# Side-chain swaps in a minibinder against a putative HTH-type transcriptional regulator

The surface covered by this minibinder was helical, and most of it lay toward the C-terminal end of the target, a putative bacterial HTH-type transcriptional regulator. It ran from a cluster of acidic side chains, through a stretch of threonine, valine and leucine, to a basic tip, with a small polar patch from an earlier helix alongside. The 94-residue binder laid two helices against it.

Target sequence: MKQNEIKLYEARANIIKALAHPSRLFIVDVLNKSEKTVGELTDMIGADTSTVSKHLSVLKNAGLVEDAKRGTSVIYSLKCPCILDFIGCVEDVIESNTKTQVEILSCCKTRRAK

Starting binder sequence: MEQQALEIIETAQLLISFRNERIDRLIRRTAALLRQAAGRERDAAIREHRRKIARLRAAVAAAQELLGEGLEELRDEEERQRRRRGGGGAAANN

Co-folded model of the target and the binder:
């Protein structure tokens, strides 16, 4: 790995680390639908407010979400919807792995039954 | 195993649900863009959304096939379980 490339690889890793938690992936999906307050997200996740605020801070520091004032409330929104394309690729891997499991089960049955 | 087939079924169902939801959102975003004045950037965004919708529709079809395969495996496992309990011996092949 070239020395001038190290910082870019670190930046990539930091964004991916911000997504590496079930609650943060859920938050991204929810915010892709509509903006939400911390209270609304807390109700949906079932964790305490401090935990959800921490997740939002991790996502915000990675540049994935942003906050804004709406009247007296602070709302969160998805800053870059393009991240859903990356999540879709992750789901393609999940599907490929699942299809392999089916193929293994079917192969054994087919050879034995026929 | 029955548990493995059930996990396959659930995974396929969730993939279908997530992919359909993304298709619906892209359709709505495309409709909003079509209401804007035509231009190079708008037209490029519409083409990109339509490309993503087509890919997602193919992915839904793939997950629907996976779901069908999981249901078939579940049926085969339930039949195997019935034969082991002795309940299916006379009926299974006649």
């Amino acid at each position: 790995m070239k020395q001038n490339e190290i910082k870019l690889y670190e930046a990539r890793a930091n964004i991916i680390k911000a997504l590496a938690h079930p609650s943060r992936l859920f938050i991204v999906d929810v915010l892709n639908k509509s903006e939400k307050t911390v209270g609304e997200l807390t109700d949906m996740i079932g964790a305490d407010t401090s935990t959800v605020s921490k997740h939002l801070s991790v996502l915000k520091n990675a540049g994935l979400v942003e906050d804004a004032k709406r009247g007296t409330s602070v709302i969160y929104s998805l800053k870059c919807p393009c991240i859903l394309d990356f999540i879709g690729c992750v789901e393609d891997v999940i599907e490929s792995n699942t299809k392999t499991q089916v193929e293994i089960l079917s192969c054994c049955k087919t050879r034995r039954a026929k | 195993m029955e548990q493995q087939a059930l996990e396959i079924i659930e995974t396929a169902q969730l993939l279908i649900s997530f992919r359909n939801e993304r298709i619906d959102r892209l359709i709505r975003r495309t409709a909003a863009l079509l209401r804007q004045a035509a231009g190079r950037e708008r037209d490029a965004a519409i083409r990109e959304h339509r490309r993503k919708i087509a890919r997602l529709r193919a992915a839904v079809a793939a997950a629907q096939e996976l779901l069908g395969e999981g249901l078939e495996e579940l049926r085969d496992e339930e039949e195997r379980q019935r034969r082991r309990r002795g309940g299916g011996g006379a009926a299974a092949n006649n």

All structures and binding effects described here, however plausible, were computed rather than measured. Each variant carried one swap in the binder and was compared with the parent sequence, meaning the best design up to that point.

## K52Y

K52Y, in helix 2, was predicted to bind more weakly and was not kept. The lysine had formed a salt bridge with target D85, which a neutral tyrosine could not reproduce. The lost charge was the likely cause, although the variant could not be placed reliably on the target.

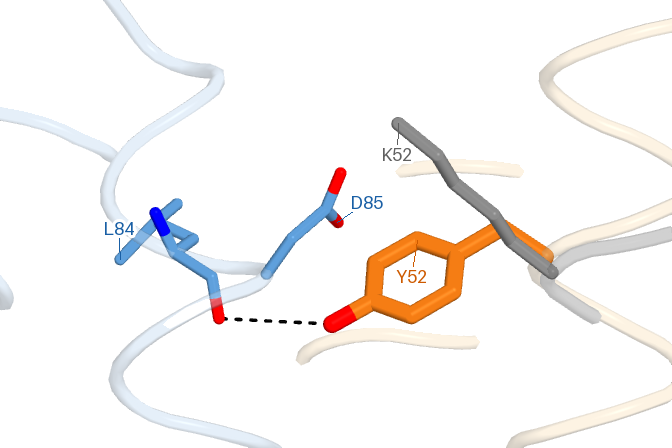
K52Y beside target L84 and D85, with the old side chain in gray, the new one in orange and target residues in blue. Throughout, dashed lines are the polar contacts of just the one model drawn; the text counts only contacts that most of the models share.

## R19A

In helix 1, R19A was expected to reduce affinity sharply, so the arginine stayed. It had bridged two target carboxylates, D92 and E95. Alanine had neither the charge nor the reach for this, which probably explained the loss, though no dependable binding mode emerged.

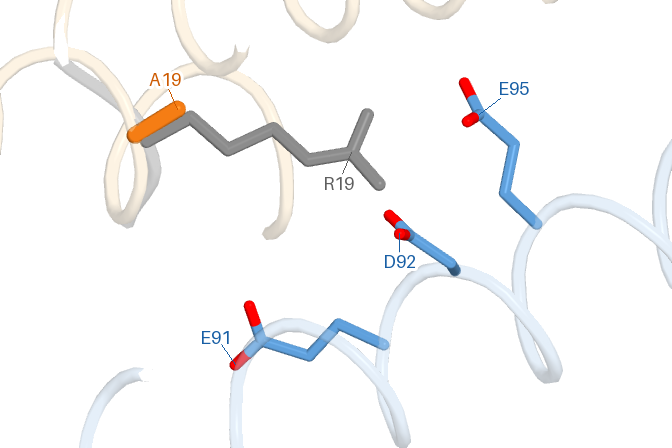
R19A laid onto the parent's pose, with target E91, D92 and E95.

## R19K

R19K was also predicted to bind more weakly, though the loss was smaller than with alanine, and it was dropped. Its position on the target was uncertain. The retained charge probably helped, but a single amine may have been unable to engage target D92 and E95 together as the broad guanidinium group had.

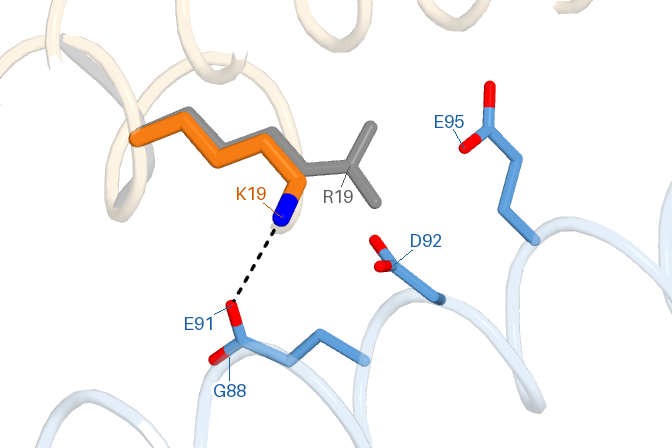
R19K with target G88, E91, D92 and E95.

## L66T

L66T was expected to leave affinity about the same, and the parent sequence stood. In helix 2, the leucine had rested against target T98 and K99; threonine kept the T98 contact and hydrogen-bonded to target E95. Binder T11 also met target T98, and binder R19 gained a hydrogen bond to the backbone of target E91. However, target E95 lost its salt bridge with binder R19 and its hydrogen bond to the backbone of binder A63. The gains and losses apparently cancelled.

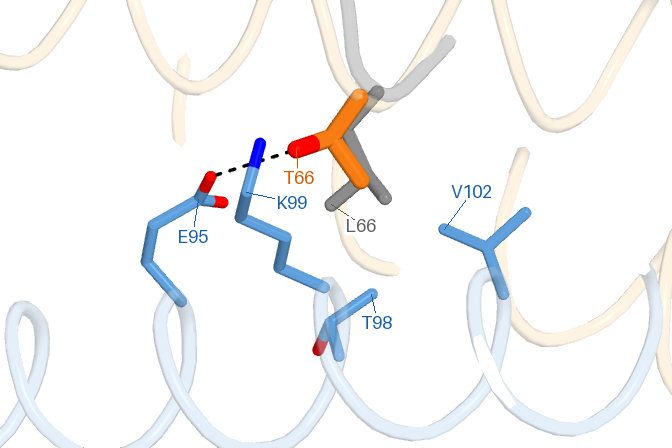
L66T with target E95, T98, K99 and V102.

## I8Q

I8Q was expected to reduce affinity greatly and was not kept. The helix 1 isoleucine had nestled against target T98 and V102. The variant's placement was unresolved, but a polar amide probably suited this largely nonpolar patch poorly.

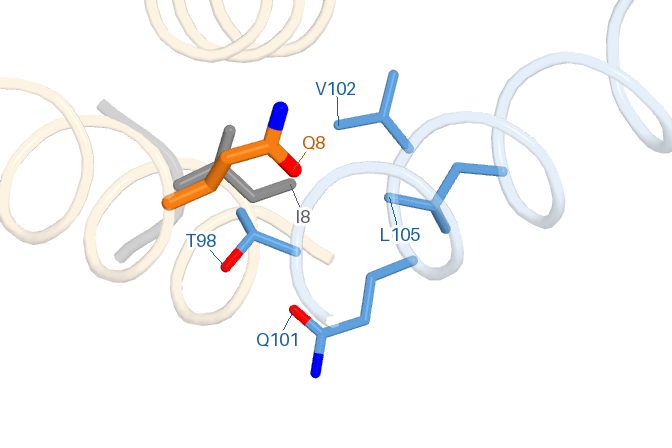
I8Q laid onto the parent's pose, with target T98, Q101, V102 and L105.

## L66R

L66R was predicted to bind far more weakly and was discarded. The modelling gave no trustworthy complex. In place of the leucine, a long, positive side chain plausibly fitted poorly against target T98 and was repelled by target K99, problems that the small, neutral threonine would have avoided.

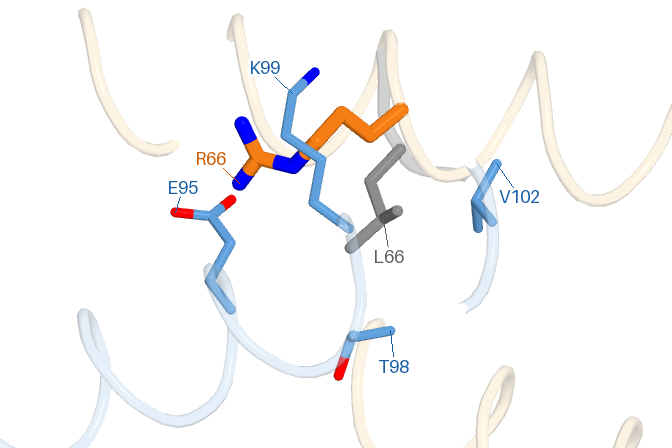
L66R laid onto the parent's pose, with target E95, T98, K99 and V102.

## R22H

R22H was expected to reduce affinity and was set aside. From helix 1, the arginine had formed salt bridges with target D29 and E91. Histidine, shorter and mostly neutral, was unlikely to span them, though its contacts could not be assigned.

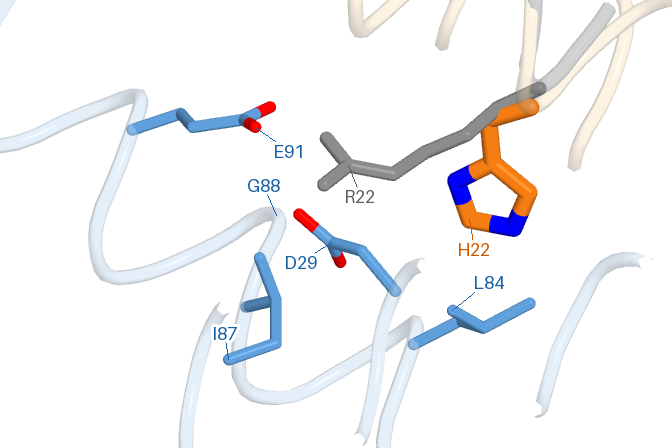
R22H with target D29, L84, I87, G88 and E91.

## I8L

I8L was predicted to bind far more weakly, as I8Q had been, and isoleucine was retained. With no reliable structure for the variant, the explanation was an inference: leucine is similarly hydrophobic, so the fit against target T98 and V102 seemed to depend on isoleucine's β-branched shape.

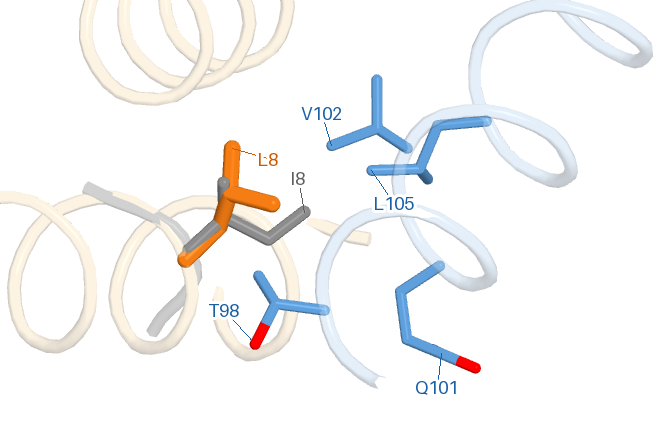
I8L with target T98, Q101, V102 and L105.

## L15Y

L15Y was predicted to bind much more weakly and was dropped. The helix 1 leucine had lain against target E91 and E95, both also engaged by binder arginines. The variant found no well-defined placement, and its bulky ring may have crowded those salt bridges.

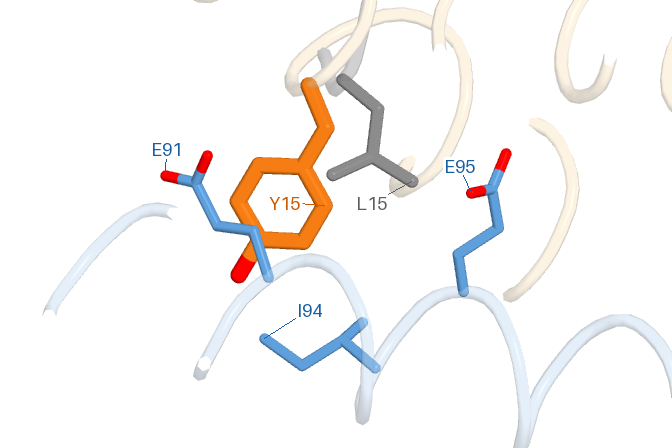
L15Y laid onto the parent's pose, with target E91, I94 and E95.

## A59V

A59V was expected to reduce affinity steeply and was not kept. The helix 2 alanine had only grazed target E95, and the variant's geometry was uncertain, so contacts did not explain the loss. Valine's bulk or β-branching may have contributed.

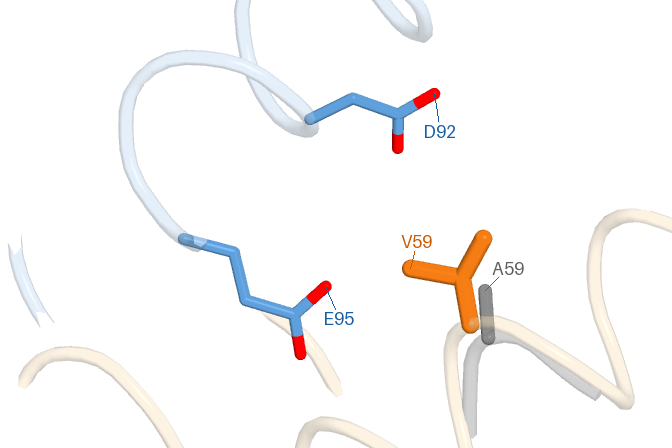
A59V laid onto the parent's pose, with target D92 and E95.

## E73R

E73R was predicted to bind more weakly, leaving the parent sequence unchanged. The helix 2 glutamate had touched target L105 and formed a salt bridge with target K109. Reversing the charge presumably turned attraction into repulsion, though no convincing complex was obtained.

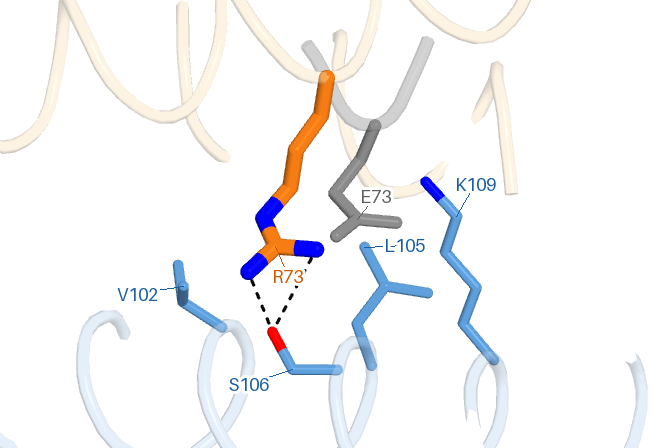
E73R with target V102, L105, S106 and K109.

## A62S

A62S was expected to enhance affinity and became the parent sequence. Where the helix 2 alanine had merely brushed target E95, serine hydrogen-bonded to target E95 and K99. A hydroxyl can both donate and accept, which probably suited this spot between an acid and a base. Binder M1 also reached target L105, and binder R25 gained a hydrogen bond to the backbone of target N32.

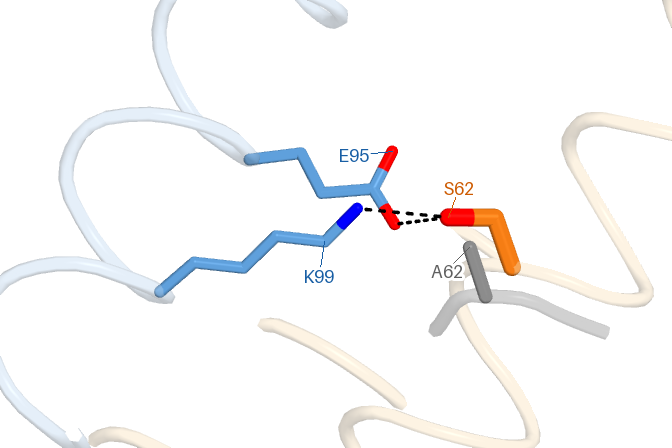
A62S with target E95 and K99.

## E73L

Added to A62S, E73L was predicted to bind more tightly and was carried forward. It exchanged the salt bridge with target K109 for packing against target V102 and L105, while binder E21 gained packing against target K33. Covering the nonpolar pair seemed to be worth more than the salt bridge.

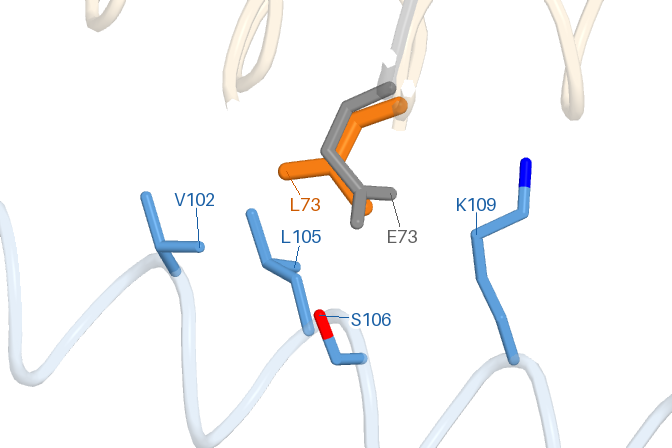
E73L with target V102, L105, S106 and K109.

## S62L

S62L was expected to reduce affinity relative to A62S+E73L, so serine stayed. Leucine lost the hydrogen bonds to target E95 and K99 and made only glancing contact with the glutamate, supporting the idea that the hydroxyl mattered here.

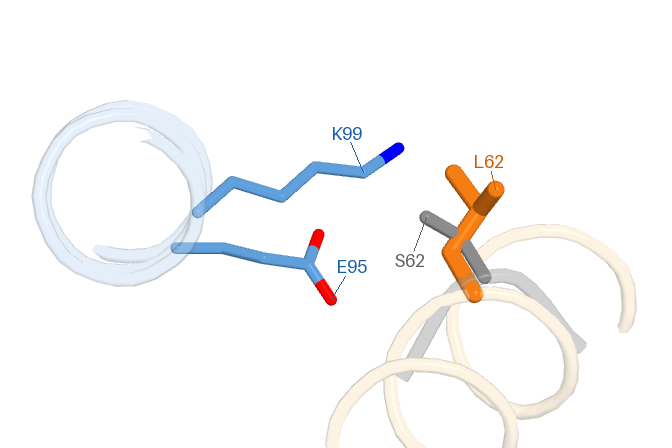
S62L with target E95 and K99.

## R22K

With R22K, the design was predicted to bind more weakly, and the swap was not adopted. Lysine kept the salt bridge with target E91 but lost that with target D29. Binder E21 also lost its packing against target K33, and binder R29 its hydrogen bond to target N32. As with histidine, the replacement apparently lacked arginine's ability to tie two target helices together.

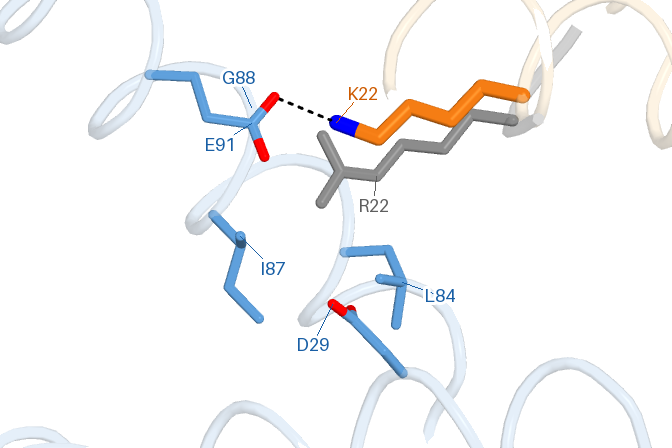
R22K with target D29, L84, I87, G88 and E91.

## A63S

A63S, in helix 2, was expected to reduce affinity and was rejected. Serine preserved the backbone hydrogen bond with target E95 and added another hydrogen bond to it, so the contacts did not account for the loss. That glutamate may already have had enough partners.

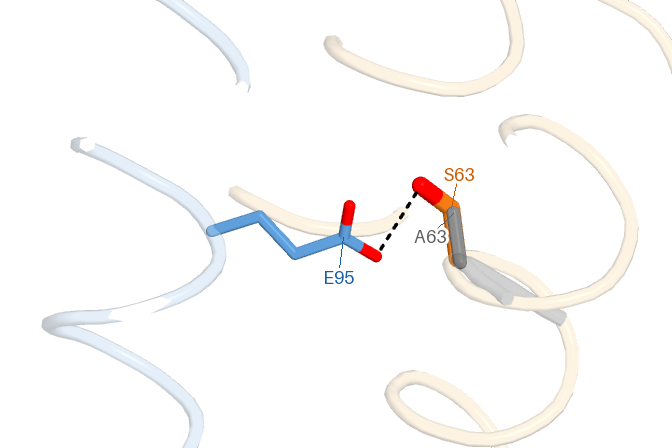
A63S with target E95.

## R25V

R25V was predicted to bind more tightly and joined the parent sequence. In helix 1, valine sat against target N32 and K33 as arginine had, while binder E21 lost its packing against the same lysine. The contacts showed no obvious gain, but removing a positive charge beside target K33 may have eased repulsion.

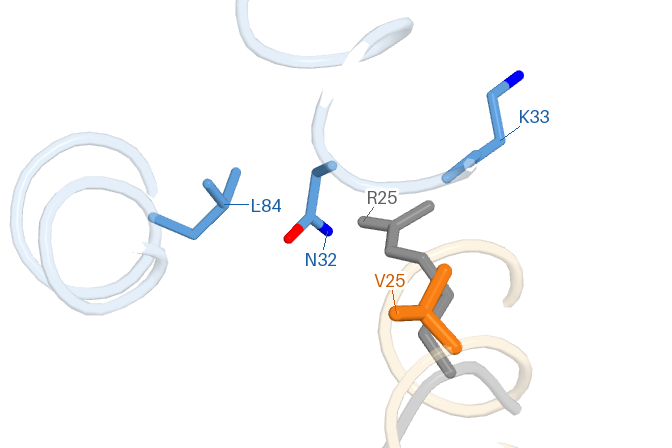
R25V with target N32, K33 and L84.

## A59S

A59S was expected to leave affinity essentially unchanged and was not kept. Like alanine, serine scarcely reached target E95. Together with A59V, this suggested that the position needed a small side chain, polar or not.

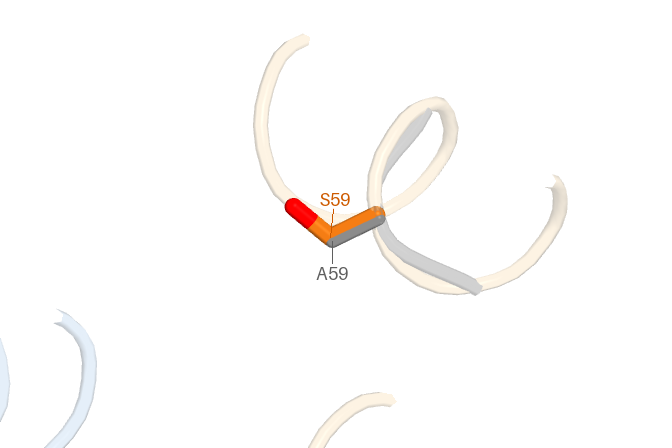
A59S, with no target residue close enough to be drawn.

## A62S+E73L+R25V and what the target wants

The best design was A62S+E73L+R25V, predicted to bind far more tightly than the start through a confidently modelled interface.

Final binder sequence: MEQQALEIIETAQLLISFRNERIDVLIRRTAALLRQAAGRERDAAIREHRRKIARLRAAVASAQELLGEGLELLRDEEERQRRRRGGGGAAANN

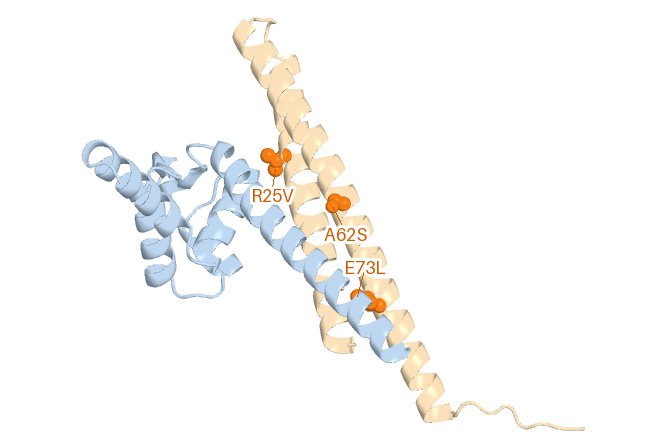
The final complex, with the target in pale blue, the binder in pale orange and the side chains changed by A62S+E73L+R25V as orange spheres.

Against the target's acidic cluster, the predictions favored arginine at binder positions 19 and 22, each spanning two carboxylates, and lysine at binder 52 facing target D85. Along the nonpolar stretch of target T98, V102 and L105, they favored isoleucine at binder 8 and leucine at 73, with leucine or threonine at 66. Elsewhere on the binder, they preferred leucine at 15, serine at 62 between target E95 and K99, and valine at 25 beside target K33.

The predictions argued against replacing binder R19 or R22 even with lysine, reshaping binder I8, adding bulk at binder 15 or 59, and placing arginine next to the target's lysines. An extra hydrogen bond was no guarantee of tighter predicted binding, as serine at binder 63 showed.